A surface built mostly of loops, with charges of both signs scattered among glycines and exposed aromatic rings, poses a difficult chemical problem: a binder has to cover the nonpolar patches without stranding polar groups away from water. The site studied here was of this kind, and it lay on a PPM-type phosphatase domain-containing protein from the Parcubacteria group. Every structure and outcome described below was computed, and none was measured.

The target sequence was: MKGVNMKGNVTSAVKQGPRPYQEDRYYETYIPDRKWRLLVVMDGHGGEGVAGFCAKNIFRMIALNEGKPEHRLNSLVADLNRSTRQYTVGSTFSGVIISEELNTASVAILGDSPVVIYDKQGRLHTSPEHNVRSNLEERKAAEERGGIYSGGYIWSDLSDLAQGLQISRALGDAHLDGILSREPEIYTIAEPVWVLVASDGLFDPGHSDTPRLVEEVREFAKRNATADELMEWAEKRGLKDNATALVWCAS

The starting design, a 63-residue minibinder with no reliably predicted binding position, was: MEKKYSEEEIKEILKKLAKRGYIKETEIDKSVKELYADPENNEYPFRGKYFYLADDGRIARIQ

Round 1 combined Arg20His, Arg58Met and Gln63Arg in the binder and scored below the starting design. The first mutation lay in helix 1 and the others in loops. Neither version docked convincingly, so contacts could not explain the difference.

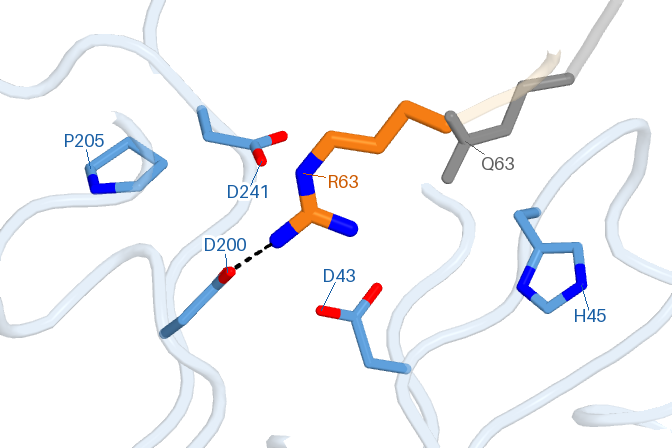
Gln63Arg near target Asp43, His45 and Asp241, with the old binder laid onto the new pose, the old side chain gray, the new one orange and target residues blue. In every panel, a dashed line is a polar contact in that particular model; the discussion ignores those that don't recur across predictions.

In round 2, Arg58Met and Gln63Arg also scored below the start. Leaving binder Arg20 intact did not rescue the pair, and the binder's placement remained uncertain.

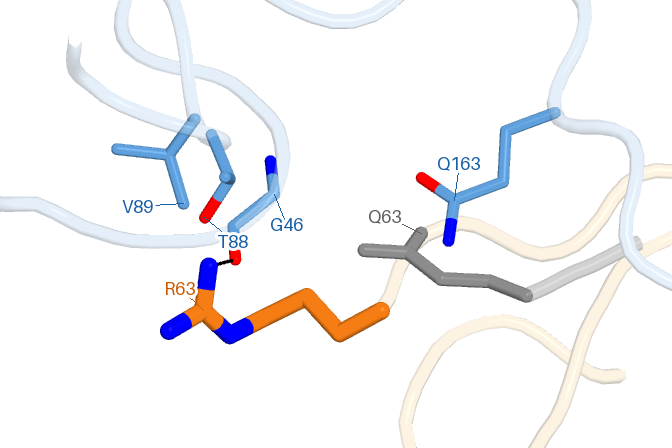
Gln63Arg near target Gly46, Val89 and Gln163, with the old binder laid onto the new pose.

Round 3 paired the loop mutation Tyr36Lys with Gln63Arg, and the result again fell below the start. The added positive charge brought no dependable pose, and the starting sequence remained the working design.

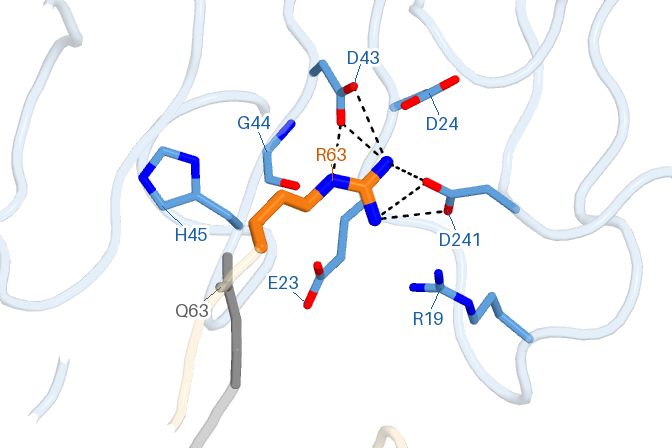
Gln63Arg near target Arg19, Glu23 and Asp24, with the old binder laid onto the new pose.

With Tyr36Lys and Glu43Val in round 4, the modelled interface improved. The binder now had a credible pose, in which Lys36 made no lasting contact and Val43, in strand 1, grazed target Arg19. Valine favors strands and may have steadied this one, although neither mutation was tested alone. Both entered the working design.

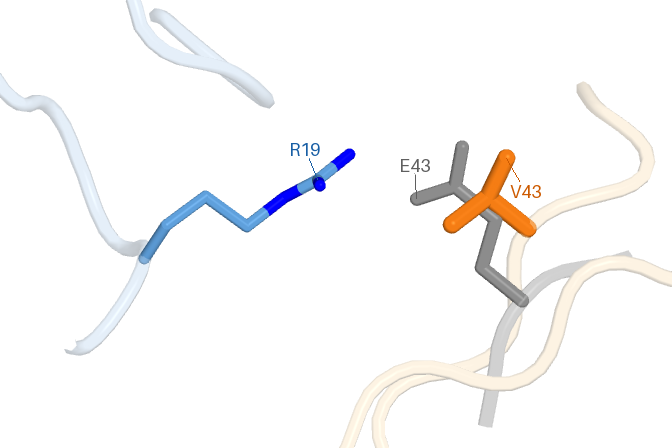
Glu43Val beside target Arg19.

Round 5 introduced Asn42Glu and Leu53Arg, which scored far below the working design. Binder Asn42, in a loop, had lain at the edge of target Arg133, and Leu53, in strand 2, had brushed target Tyr153. The variant lost its defined pose. Such faint contacts did not explain so large a loss, but a glutamate near an arginine was evidently no guarantee of a gain.

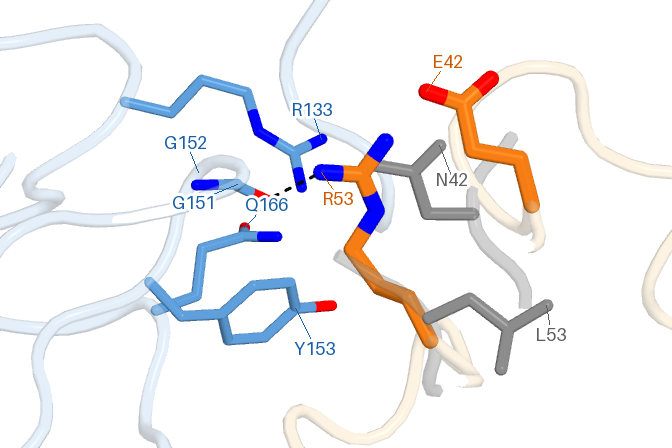
Leu53Arg and Asn42Glu with target Arg133, Tyr153 and Gln166.

Arg20His and Tyr52Glu, in round 6, left the score essentially level. Binder Arg20 had hydrogen-bonded to the backbone of target Asp160, whereas His20 rested against Asp160 and Leu161. In strand 2, Tyr52 had hydrogen-bonded to target Arg19, whereas Glu52 bonded to and lay against target Tyr153. Binder Lys19 also gained a salt bridge to Asp160, Asn42 a hydrogen bond to Tyr153, and Val43 closer contact with Arg19. The changes appeared to balance, and neither mutation was kept.

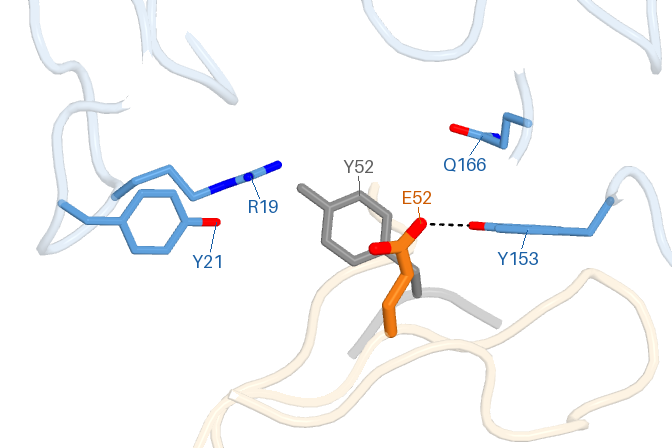
Tyr52Glu with target Arg19, Tyr21, Tyr153 and Gln166.

In round 7, Arg58Met alone made the modelled interface deteriorate sharply. Binder Arg58 had lain across target Trp155 and Leu158 while hydrogen-bonding to the backbone of Leu158 and Ser159. Methionine offers a similar nonpolar stretch but no side-chain donors, and the variant could not be placed reliably. In this particular background, the pose probably depended on those bonds.

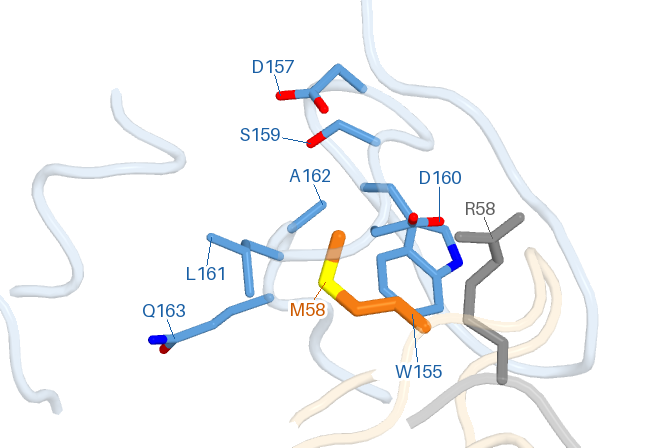
Arg58Met near target Trp155, Ser159 and Leu161, with the variant laid onto the earlier pose.

Round 8 tested Tyr52Glu by itself, and the score hardly moved. Binder residue 52 again traded target Arg19 for Tyr153, and the gains at Asn42 and Val43 recurred. The exchange seemed to be an even one, which implied that Arg20His had also been roughly neutral in round 6. The working design was unchanged.

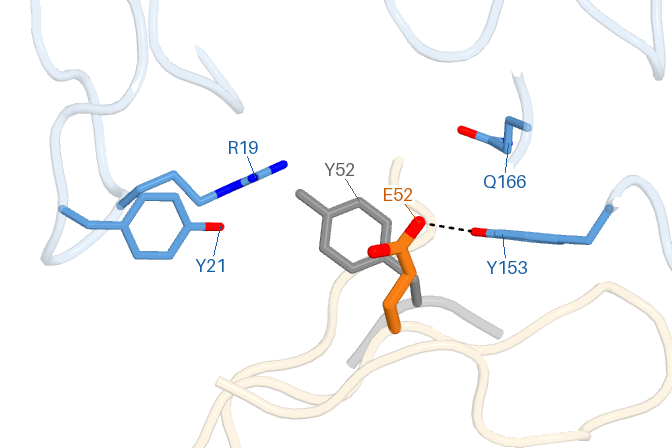
Tyr52Glu on its own, with target Arg19, Tyr21, Tyr153 and Gln166.

Tyr52Glu together with Gln63Arg, in round 9, scored above the working design. Glu52 behaved as before. At the binder's C-terminus, Gln63 had touched target Tyr21 and Gly46 and hydrogen-bonded to Glu23 and the Gly46 backbone. Arg63 stayed against Tyr21, reached Gly47 and formed salt bridges with Glu23 and Glu48. Binder Arg61 gained a bond to the target Gly164 backbone, while Arg58 lost its bond to Ser159.

Comparison with round 8 pointed to Gln63Arg as the source of the gain, plausibly because its charge complemented an acidic patch. Its failure to help in rounds 1 to 3 suggested that the binder first needed a settled pose. Both mutations were carried forward.

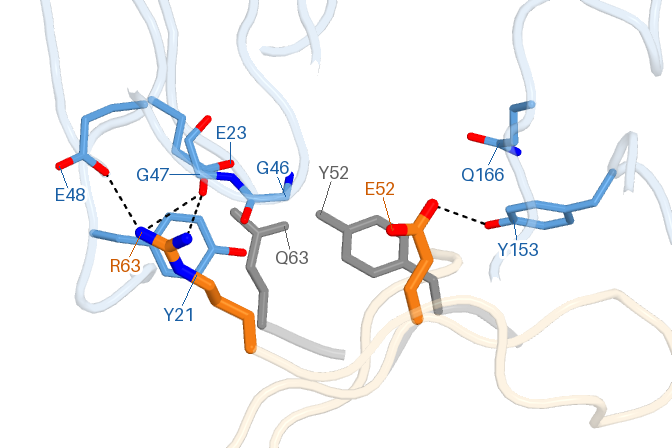
Gln63Arg and Tyr52Glu with target Tyr21, Glu23, Glu48 and Tyr153.

Round 10 brought Lys19His, Leu53Trp and Asp56Thr, and the variant scored far below the working design. Binder Lys19, in helix 1, had formed a salt bridge with target Asp160, which a shorter, mostly neutral histidine would struggle to maintain. Leu53 had only skimmed target Tyr153, as had loop residue Asp56 with target Ser150 and Gly151. Lost charge or the bulk of tryptophan could have accounted for the absence of a reliable pose, but the causes were not separable.

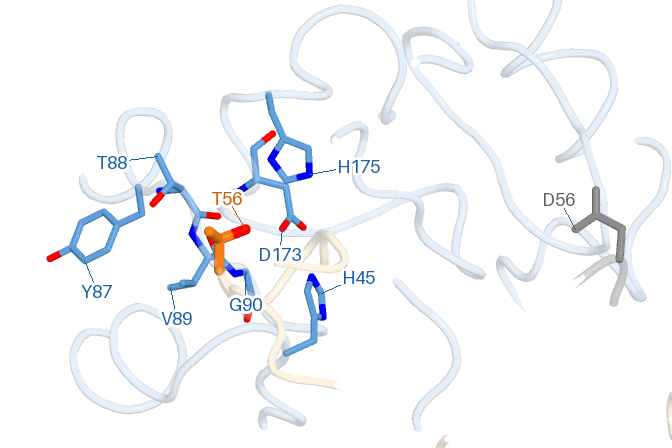
Asp56Thr with target His45, Tyr87 and Asp173, with the variant laid onto the earlier pose.

The modelled interface also deteriorated severely with Arg20Ala, Val43Arg and Ala54Pro in round 11. Binder Arg20 had engaged target Asp160 and Leu161, Val43 had rested on target Arg19, and loop residue Ala54 had fitted against target Gly151 and Tyr153. No trustworthy pose survived. Each change carried a plausible cost: alanine shortened the reach of position 20, arginine put like charges together, and proline restricted a closely fitted backbone.

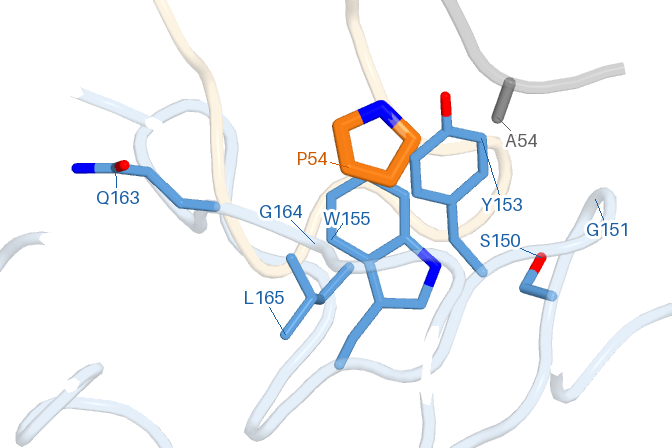
Ala54Pro near target Gly151, Tyr153 and Trp155, with the variant laid onto the earlier pose.

In round 12, Arg20Trp and Tyr50Phe scored below the working design. Binder Trp20 lay against target Asp160 and Leu161 without arginine's backbone hydrogen bond. Phe50, in strand 2, retained the tyrosine's contacts with target Arg19 and Pro20 and added Tyr21. Binder Ala60 and Arg61, however, both lost hold of target Gly164. Because His20 had given up the same hydrogen bond without evident cost, the bulk of tryptophan or the missing tyrosine hydroxyl seemed a likelier cause.

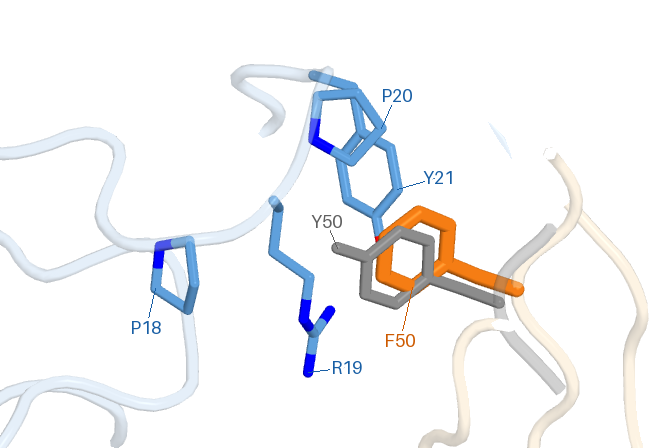
Tyr50Phe with target Pro18, Arg19, Pro20 and Tyr21.

Round 13 combined Arg20His, Leu53Ile and Arg58Met, and the modelled interface improved. Binder His20 hydrogen-bonded to target Asp160 itself, in place of arginine's bond to the backbone, and also lay against it and Leu161. Ile53 lost leucine's faint contact with target Tyr153. Met58 still covered target Trp155 and Leu158, without the bond to the Leu158 backbone. Nearby, binder Ala54 gained contact with Trp155, and Asp56 bonded to target Ser150 and settled against Gly151. Binder Tyr50 lost its contact with target Arg19, and Ala60 its backbone bond to target Gly164.

The mutation that had been so costly in round 7 was therefore tolerated here, perhaps because the contacts now available elsewhere made Arg58's hydrogen bonding dispensable. No single mutation could be credited, and all three were adopted.

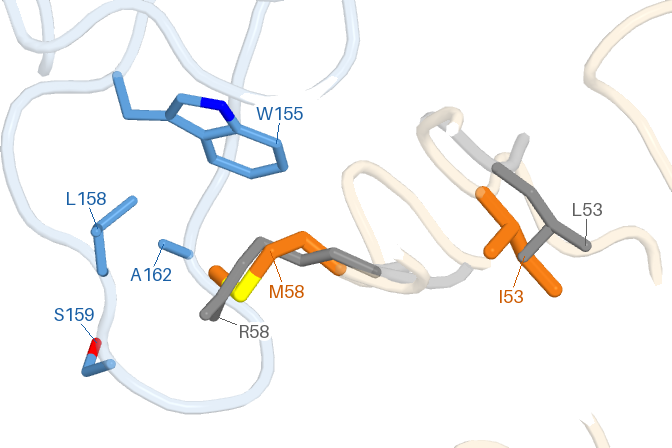
Arg58Met and Leu53Ile with target Trp155, Leu158, Ser159 and Ala162.

Phe51Leu, in round 14, scored above the working design and was retained. Neither side chain at this strand 2 position made steady contact with the target. Elsewhere, binder Ile59 and Ala60 formed backbone-to-backbone hydrogen bonds with target Leu161 and Gln163, respectively, and binder Lys16 reached target Asp160, while Ala60 drew away from Gly164. The effect was presumably indirect, with the smaller side chain altering how the binder's own strands sat.

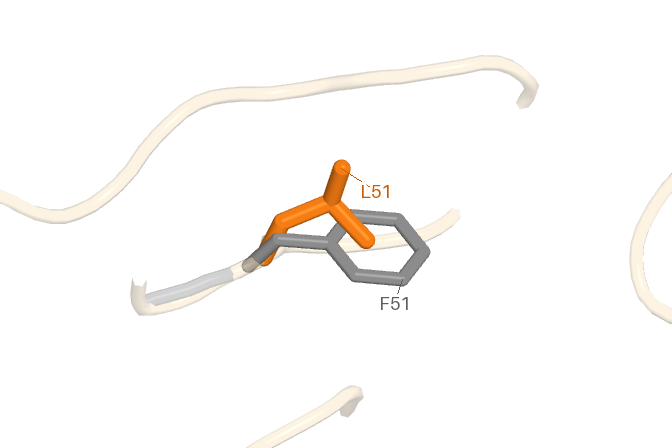
Phe51Leu, with no target residue close enough to be drawn.

Round 15 tried Thr26Ser in helix 2 and Pro39Ala in a loop, with no appreciable change in score. Neither binder position engaged the target before or after. The backbone bonds of Ile59 and Ala60 disappeared, which cautioned against attributing the previous gain to those bonds alone. The pair was not kept.

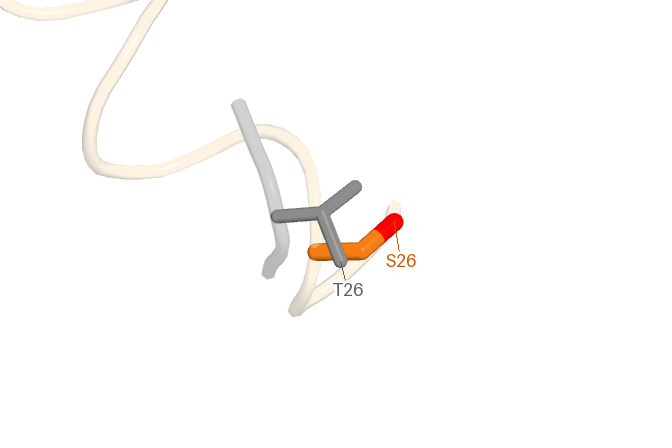
Thr26Ser, with no target residue close enough to be drawn.

His20Phe and Glu52Phe, in round 16, scored far below the working design. Binder His20 and Glu52 had each combined close contact with a hydrogen bond, to target Asp160 and Tyr153, respectively. Phenylalanine could supply neither bond, and the pose became uncertain. Since tyrosine had served as well as glutamate at position 52, the likely problem was lost polarity at one or both positions more than the presence of a ring.

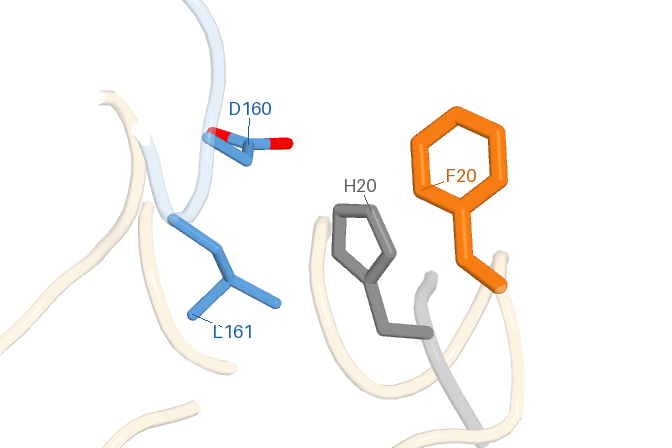
His20Phe with target Asp160 and Leu161, with the variant laid onto the earlier pose.

In round 17, Thr26Ser and Asn41Asp improved the modelled interface, and both were kept. Binder Ser26 remained out of contact, and loop residue Asp41, like the asparagine before it, only grazed target Arg19 and Lys240. Binder Asn42 shifted its hydrogen bond from target Tyr153 to Arg133 while resting against Tyr153, and Tyr50 bonded to the backbone of target Pro18. A negative charge near these basic residues was a plausible benefit, particularly as Thr26Ser had been part of a neutral pair, but Asn41Asp was not tested alone.

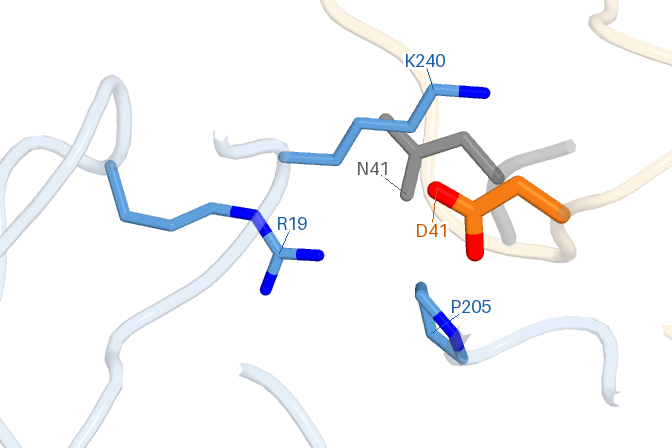
Asn41Asp with target Arg19, Pro205 and Lys240.

This variant was the best overall, scoring far above the start with a confidently predicted interface. Its sequence was: MEKKYSEEEIKEILKKLAKHGYIKESEIDKSVKELKADPEDNVYPFRGKYLEIADDGMIARIR

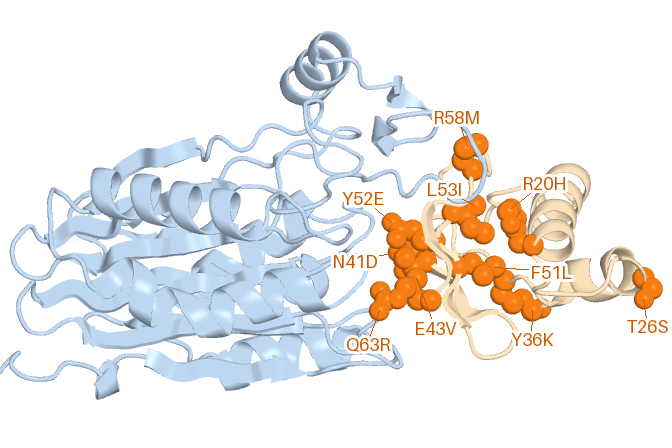
The final complex, with the target pale blue, the binder pale orange and side chains that differ from the start shown as orange spheres.

Taken together, the predictions favored matched charges around the edge of the site. Binder Lys19 paired with target Asp160 and Arg63 with target Glu23, while binder Asp38 and Asp55, which were never varied, paired with target Lys240 and Arg133. Hydrogen-bonding side chains suited the neighboring positions: His20 for target Asp160, Asn42 for Arg133 and Gln166, Tyr50 for the Pro18 backbone, Glu52 for Tyr153 and Asp56 for Ser150.

The nonpolar patches favored small or moderately sized side chains. Binder Ala54 and Ala60 lay against target Tyr153 and Trp155, Met58 against Trp155 and Leu158, Ile59 and Ile62 against Leu161, and Val43 against Arg19. Binder Asp55 and residues 59 to 61 also hydrogen-bonded to the target's loop backbone, and leucine was preferred over phenylalanine at position 51, away from the interface.

The predictions disfavored variants with alanine or a large hydrophobic ring at binder position 20, phenylalanine at 50 or 52, arginine or tryptophan at 53, arginine at 43, proline at 54, glutamate at 42, histidine at 19 or threonine at 56, although all of these were tested only in combination. They also argued against removing Arg58's hydrogen bonds before the rest of the interface could hold the binder in place.